Side-chain replacements in a nanobody against a pyrethroid hydrolase

The surface that this nanobody (VHH) covered on its target, a pyrethroid hydrolase from Rhodobacterales, came mostly from the enzyme's N-terminal region. A helical stretch offered nonpolar side chains, while the neighbouring strands and loops offered backbone groups and charged residues.

Target sequence: MAEFLLIHGSCHGAWCWRDVLPELARLGHSARAIDLPSHGVDQTSIKDVTLDLYRDAILAAIDAPVVLVGHSMAGFPIAAAAEKAPEKIARLVNLCAYAPFSGYSLVEMRKLAKRQPLLDAIEKSADGLSWTPIVSKARETFYHDCSDEVVAFAQAHLTPQAILPQATKLELGANYNSVAKSYIRCADDRTIPPEFQTEMAARFATEDRHEMQTSHSPFFADPKGLAHLLDKIARAG

Starting nanobody sequence: EVQLVESGGGLVQAGGSLRLSCVASGITLGDNVLAWYRQPPGNERDWVATIFRDWPVYADSVKGRFTVSRDNAKNTLYLQMNSLEPEDTATYYCWDSDNKIWGQGTLVTVSS

Predicted starting complex, target first:
């Protein structure tokens, strides 16, 4: 039995884990999901959202060491959590995520990829503080292998993404480096290119690299497959 | 002391309804991931339903017939079981995933 904490990506919230949580429970694990500040039902104002605030929200949810799973953008705040309090983290799992280089922001990491398909599918707010997916492009970009019901559910729950945490450089050192890490590549991902995920994962040991044949949203596309893979990762330890 | 206590089980004829309750003490259910499981006589424990906040998920065998809900003011998880079938006969357990605790179980017997 392992304890999981699941952290959503850009514009998402704890709601994206709705189908994964029961599958992890069926495998005998304890699993929780939270809303990062300004996501899901969290009422934090966009102007107040920082990478440190994301990190602190994650750490506040951890009493005993967890397998900390970060989707997409969440590669950054989970890395920040590991750097600040490595003893709270049994393992980091990067689920089709930005696995940070020290000294980079997420925006800088995205520019290292040869292509940035997400940029064609988002629009910035008038005040320049947030972005949202373009409604007509969200399905193809995030959910191209998901049912109509899932797409409708997701689109009803998406919220604006604060830019500041994505533009903040993250410094990582010995604490972060000491934490065991896994990478799960999503082979049909149209948000973070699979070839860039391969590049980020190349820094991980071979036994810590995993793959799913899904879009950017494995938690909806194949929740049973994701739960089984997380179980395998937790058992390998 | 932390406990989950199920109630509401009993004998019911096929096609009938029962409402199970699971009352928590020593903890607050809040937004916890909560579930119902059942163990048919002589068989493994089977998952029935999970609720996270307002989002229930059901096993295929009960979808459309069973409804899971929570009342945080009463610190209680519910399972409304409609259109009961003899195959639903089992001991029903509640589970709190966040606190890793089981209830003691409540027996449901559905006669044909």
């Amino acid at each position: 039995m392992a304890e999981f904490l699941l952290i959503h990506g850009s514009c998402h919230g704890a709601w994206c884990w709705r189908d994964v949580l029961p599958e992890l429970a069926r495998l005998g694990h304890s699993a929780r999901a939270i809303d990062l500040p300004s996501h899901g039902v969290d009422q934090t104002s966009i102007k107040d959202v920082t990478l440190d605030l994301y990190r602190d929200a994650i750490l506040a949810a951890i009493d005993a060491p967890v397998v900390l799973v970060g989707h997409s953008m969440a590669g950054f705040p989970i890395a920040a959590a590991a750097e600040k309090a490595p003893e709270k983290i049994a393992r980091l799992v990067n689920l089709c995520a930005y696995a940070p280089f020290s000294g980079y922001s997420l925006v800088e990491m995205r520019k290292l990829a040869k292509r940035q398909p997400l940029l064609d599918a988002i629009e910035k707010s008038a005040d320049g503080l947030s972005w949202t997916p373009i409604v007509s492009k969200a399905r193809e970009t995030f959910y191209h292998d998901c049912s109509d019901e899932v797409v409708a559910f997701a689109q009803a729950h998406l919220t604006p993404q604060a830019i500041l945490p994505q533009a903040t450089k993250l410094e990582l050192g010995a604490n972060y480096n000491s934490v065991a890490k896994s990478y799960i590549r999503c082979a049909d991902d149209r948000t973070i290119p699979p070839e860039f995920q391969t590049e980020m994962a190349a820094r991980f040991a071979t036994e810590d690299r995993h793959e799913m044949q899904t879009s950017h949203s494995p938690f909806f596309a194949d929740p049973k497959g994701l739960a089984h893979l997380l179980d395998k990762i937790a058992r390998a330890g | 002391e932390v406990q989950l206590v199920e109630s509401g089980g009993g004998l019911v004829q096929a096609g009938g309804s029962l409402r199970l309750s699971c009352v928590a003490s020593g903890i607050t259910l809040g937004d916890n991931v909560l579930a119902w499981y059942r163990q048919p006589p002589g068989n493994e424990r089977d998952w029935v339903a999970t609720i996270f906040r307002d989002w229930p998920v059901y096993a295929d065998s009960v979808k459309g017939r069973f409804t899971v809900s929570r009342d945080n003011a009463k610190n209680t998880l519910y399972l409304q079981m409609n259109s009961l079938e003899p195959e639903d006969t089992a001991t029903y357990y509640c589970w709190d995933s966040d606190n890793k605790i089981w209830g003691q179980g409540t027996l449901v017997t559905v006669s044909s």

All structures and outcomes here were predicted by computer from a model of the interface, and none was measured. Residues are numbered sequentially along each chain, without an antibody numbering scheme.

In the starting model, the binder's V33 in CDR1 and F52 in CDR2 lay against target L21, while its W47, T50 and V57 gathered around target P22. Binder W55 rested on target W15, R18 and F153. Salt bridges joined binder R53 to target D35 and binder K100 to target E3, and CDR3 met the target strand from S30 to R32. Each candidate carried one or more replacements in the binder and was built from, and compared with, the reference, meaning the highest-ranked design at that point.

Candidate 1. V57K was predicted to weaken binding greatly. The CDR2 valine had touched target P22, a natural pairing of small nonpolar side chains, and with lysine the binder could not be placed reliably. The loss of a usable pose left the cause unclear, and the starting design remained the reference.

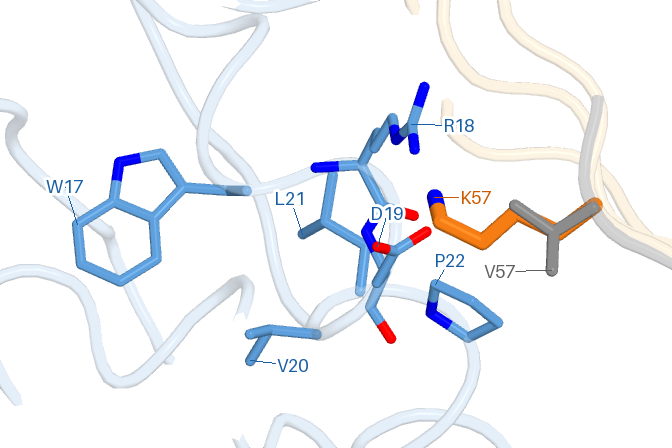
V57K laid onto the reference pose near target R18, L21 and P22, with the old side chain in gray, the new one in orange and target residues in blue. Dashes in these pictures mark polar contacts in a single prediction; some don't hold up in repeat predictions, and the text doesn't count them.

Candidate 2. R53V + D98K ranked lower than the reference. Binder R53 had paired with target D35, and binder D98 had lain against target R32. No dependable pose emerged. Removing a salt bridge and setting a lysine near an arginine could both be costly, but their effects could not be separated.

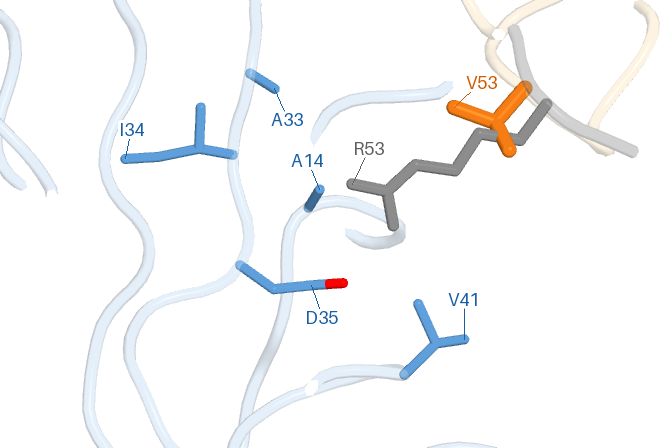
R53V overlaid on the reference pose beside target A14, D35 and V41.

Candidate 3. With R53E, predicted binding was sharply reduced. The arginine that had bridged to target D35 became an acid, and the model found no convincing placement. Repulsion between like charges plausibly added to the cost of losing the bridge.

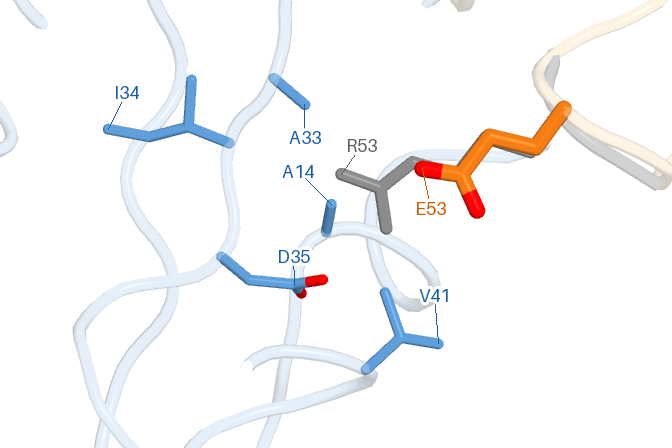
R53E superimposed on the reference pose near target A33, D35 and V41.

Candidate 4. D98S was predicted to strengthen binding greatly. The CDR3 serine kept the contact with target R32 and added a backbone hydrogen bond to target S30. Next door, binder S97 moved its hydrogen bond from the backbone of target A31 to that of H29, while binder Y37 lost its bond to the backbone of target A25. A small, neutral side chain may have let the loop settle more comfortably along the strand. This candidate became the reference.

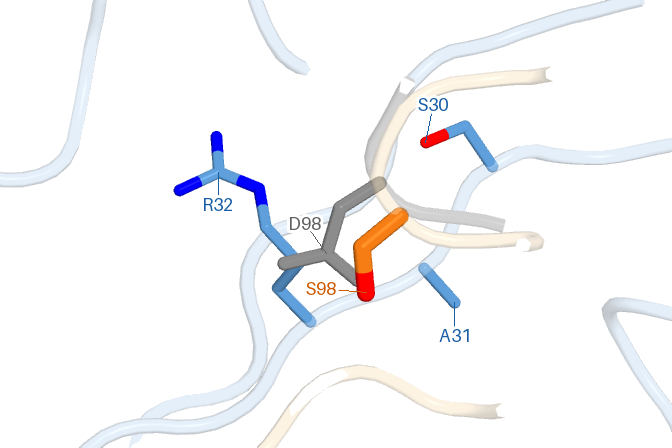
D98S beside target S30, A31 and R32.

Candidate 5. V57K + Y58E improved predicted binding. Binder K57 touched target P22 as valine had, and position 58 made no lasting target contact before or after. In the framework, Y37 regained its bond to target A25, and W47 gained contact with target P22 and A25. CDR3 gave up its hydrogen bonds to target H29 and S30 and its contact with target M1. Since V57K alone had fared badly in the starting design, its effect apparently depended on S98, E58 or both. Neither new replacement could be credited alone, and both joined D98S in the reference.

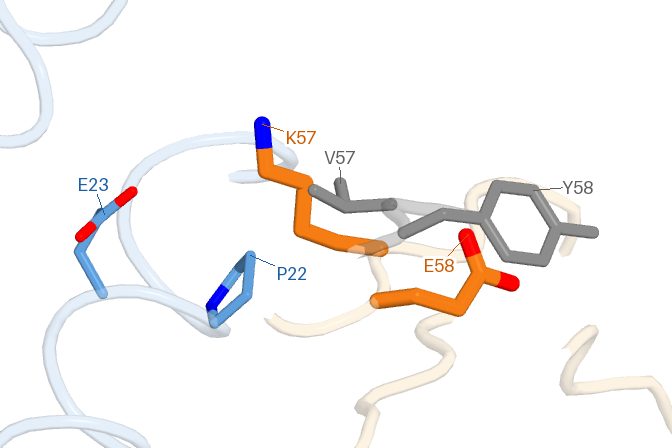
V57K + Y58E with target P22 and E23.

Candidate 6. F52N + S97T was expected to hurt binding severely. Binder F52 had covered target A14 and L21, whereas binder S97 had only grazed the target strand. The complex could not be modelled with confidence. Putting a polar amide on a nonpolar patch seemed the likelier problem, although the threonine may have contributed.

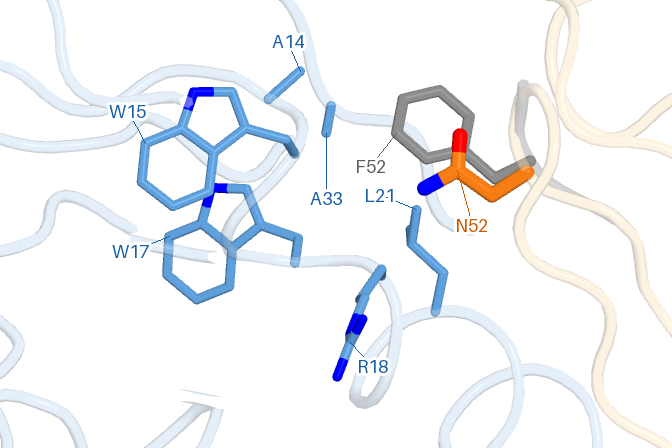
F52N placed on the reference pose among target A14, W15, R18 and L21.

Candidate 7. V33I + S98D ranked far lower. The isoleucine kept valine's contact with target L21 and also reached target R32. The aspartate formed a salt bridge with that arginine, and binder S97 gained a bond to the backbone of target A31. These added contacts did not explain the drop, though it was consistent with undoing the favorable D98S.

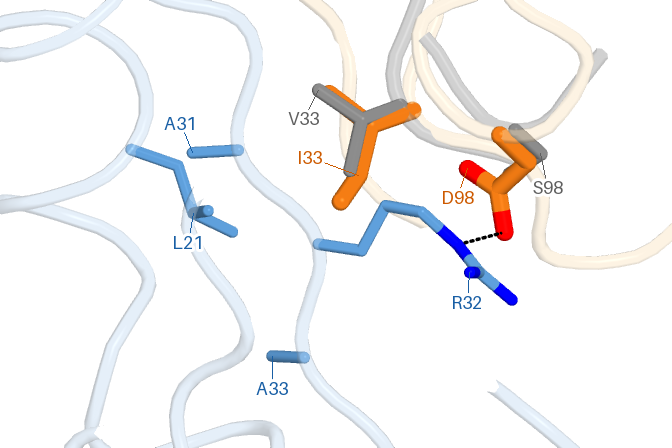
V33I + S98D near target L21, A31 and R32.

Candidate 8. W55Y greatly reduced predicted binding. Tyrosine met the same target residues as tryptophan: W15, R18 and F153. Elsewhere, binder W47 lost contact with target P22 and A25, and the CDR3 contacts rearranged. Tryptophan's broad double ring probably covered this aromatic and arginine surface more fully than a single ring could.

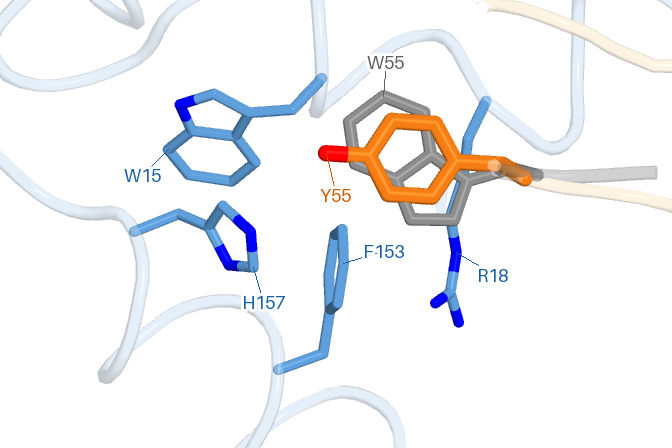
W55Y against target W15, R18, F153 and H157.

Candidate 9. W55F was also predicted to weaken binding greatly. Phenylalanine still reached target W15, R18 and F153, while binder W47 lost target A25 and CDR3 gained contacts with target S30 and A31. With both single rings faring poorly, the missing indole was a better explanation than tyrosine's hydroxyl group.

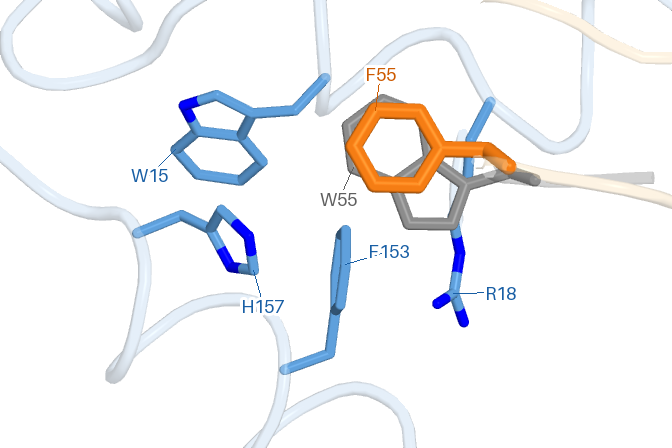
W55F alongside target W15, R18, F153 and H157.

Candidate 10. F52W ranked much lower than the reference. Tryptophan retained target A14 and L21 and extended to target W15, R18 and A33, but the binder shifted. Its W47 and K57 came away from target P22, and W47 from target A25 as well. The larger ring seemed to win local contacts at the expense of the fit along the helix.

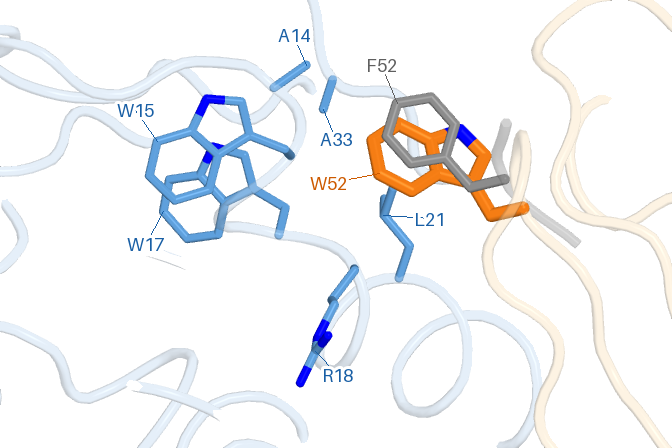
F52W amid target A14, W15, R18, L21 and A33.

Candidate 11. For F52V, predicted binding was heavily reduced. No trustworthy pose remained once the ring over target A14 and L21 was gone. Valine is nonpolar but short, so this result and F52W together suggested that the site needed a particular size and shape as well as hydrophobicity.

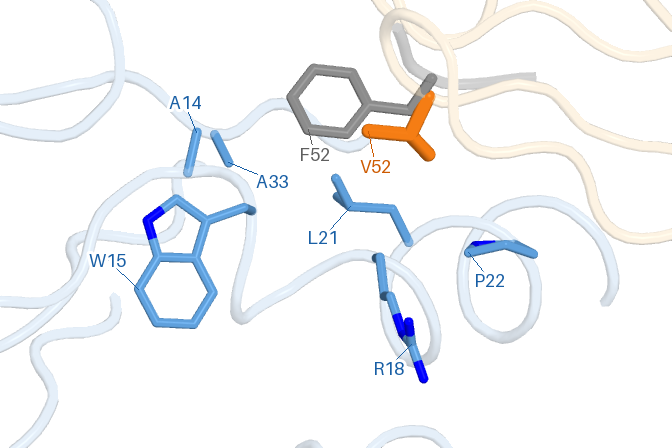
F52V near target A14, R18, L21 and A33.

Candidate 12. T50M + W55Y was expected to hurt binding. Methionine kept threonine's contact with target P22 and added L21, while tyrosine held target R18 and F153 but lost W15. Binder N32 gained contacts with target R32 and A33, and binder Y37 lost its hydrogen bond. The setback was smaller than with W55Y alone, suggesting that methionine partly compensated, but T50M was never tried with W55 intact.

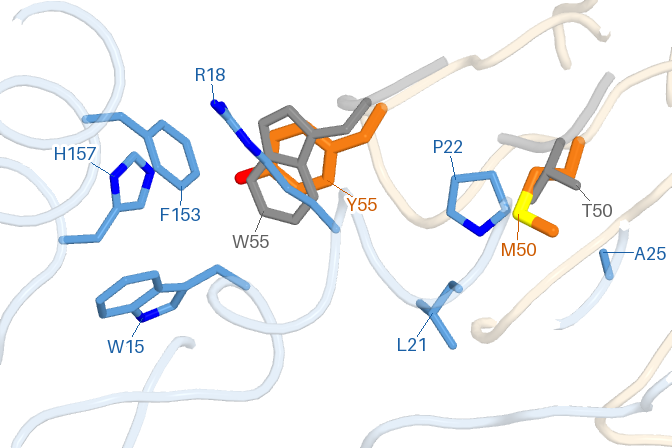
T50M + W55Y with target W15, R18, L21, P22 and F153.

Candidate 13. V33P + W55E was predicted to weaken binding severely. Valine had contacted target L21 and tryptophan the patch around target W15, and the altered binder had no well-defined position. Losing the indole was a likely cause, given the earlier replacements there, and proline may also have distorted CDR1.

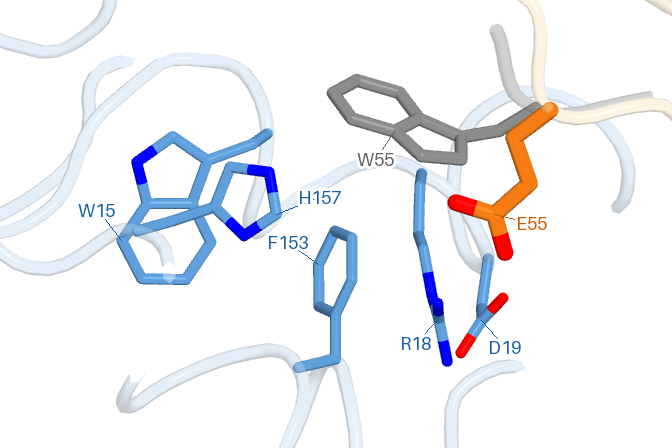
W55E laid over the reference pose near target W15, R18, D19 and F153.

Candidate 14. V33D + W95F ranked far below the reference. Binder V33 had sat against target L21, while W95 in CDR3 had merely brushed target S30. The resulting placement was too uncertain to interpret. A charge beside leucine would probably be unfavorable, but a structural role for W95 could not be excluded.

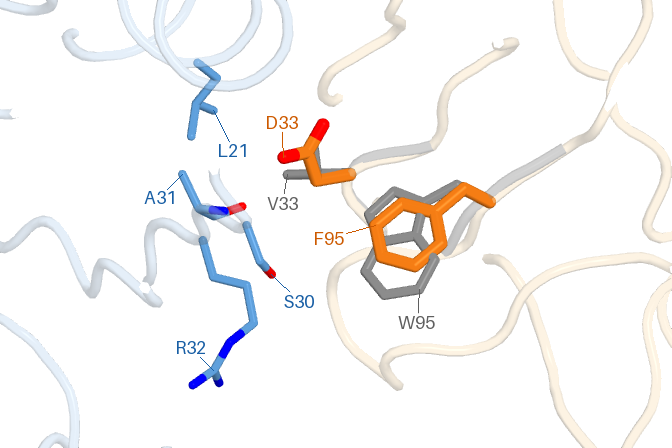
V33D + W95F mapped onto the reference pose beside target L21, S30 and R32.

Candidate 15. R53H + S98D reduced predicted binding. Histidine made no persistent contact where arginine had bridged to target D35, while aspartate stayed against target R32 and formed a salt bridge with it. Trading one bridge for another did not pay, in keeping with earlier results at both positions, although each replacement's share was unknown.

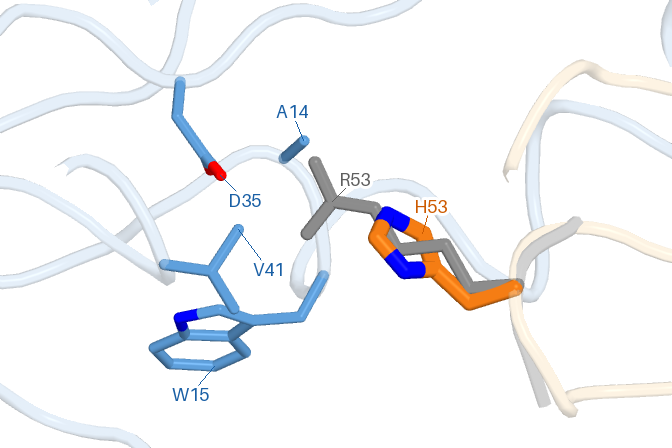
R53H near target A14, W15, D35 and V41.

Candidate 16. S97Y was expected to hurt binding greatly. The serine had only skimmed target S30, A31 and R32, and tyrosine left the model without a credible pose. There may have been too little room for a ring between CDR3 and the strand, since light contact need not mean free space.

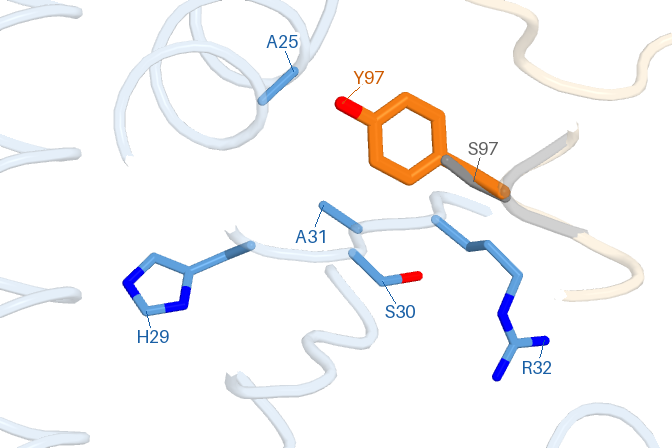
S97Y set on the reference pose beside target H29, S30, A31 and R32.

The best design overall was candidate 5, which carried V57K + Y58E + D98S and ranked far higher than the start. Its interface was predicted with confidence and included a salt bridge from framework D60 to target K224.

Final nanobody sequence: EVQLVESGGGLVQAGGSLRLSCVASGITLGDNVLAWYRQPPGNERDWVATIFRDWPKEADSVKGRFTVSRDNAKNTLYLQMNSLEPEDTATYYCWDSSNKIWGQGTLVTVSS

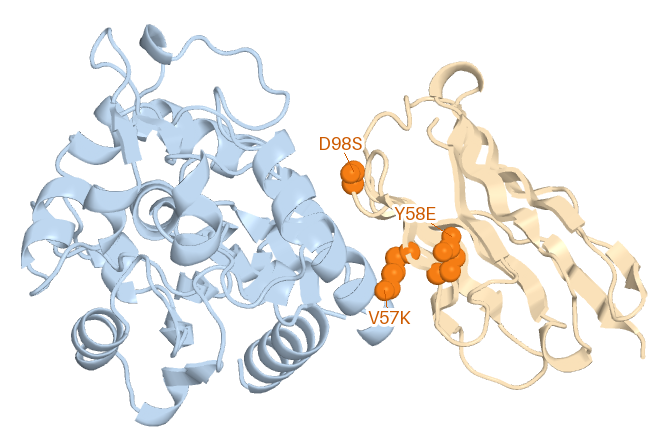
The whole final complex, with the target in pale blue, the binder in pale orange and the side chains that differ from the start as orange spheres.

Against this target, the predictions favored a closely fitted nonpolar centre: tryptophan at binder position 55 against target W15, R18 and F153, and phenylalanine at 52 against target A14 and L21. Valine at binder position 33 stayed beside target L21, though its alternatives were tested only in pairs. Framework Y37 and W47 supported the contact with the target helix. Around this centre, the predictions favored arginine at binder position 53 facing target D35, and small, neutral serines at 97 and 98 along the target strand, with binder K100 left to pair with target E3. Binder K57 was favored only in the company of E58 and S98. The predictions argued against shrinking the ring at 55, enlarging or removing the ring at 52, reversing the charge at 53, adding bulk at 97, and restoring aspartate at 98, even when it offered a salt bridge.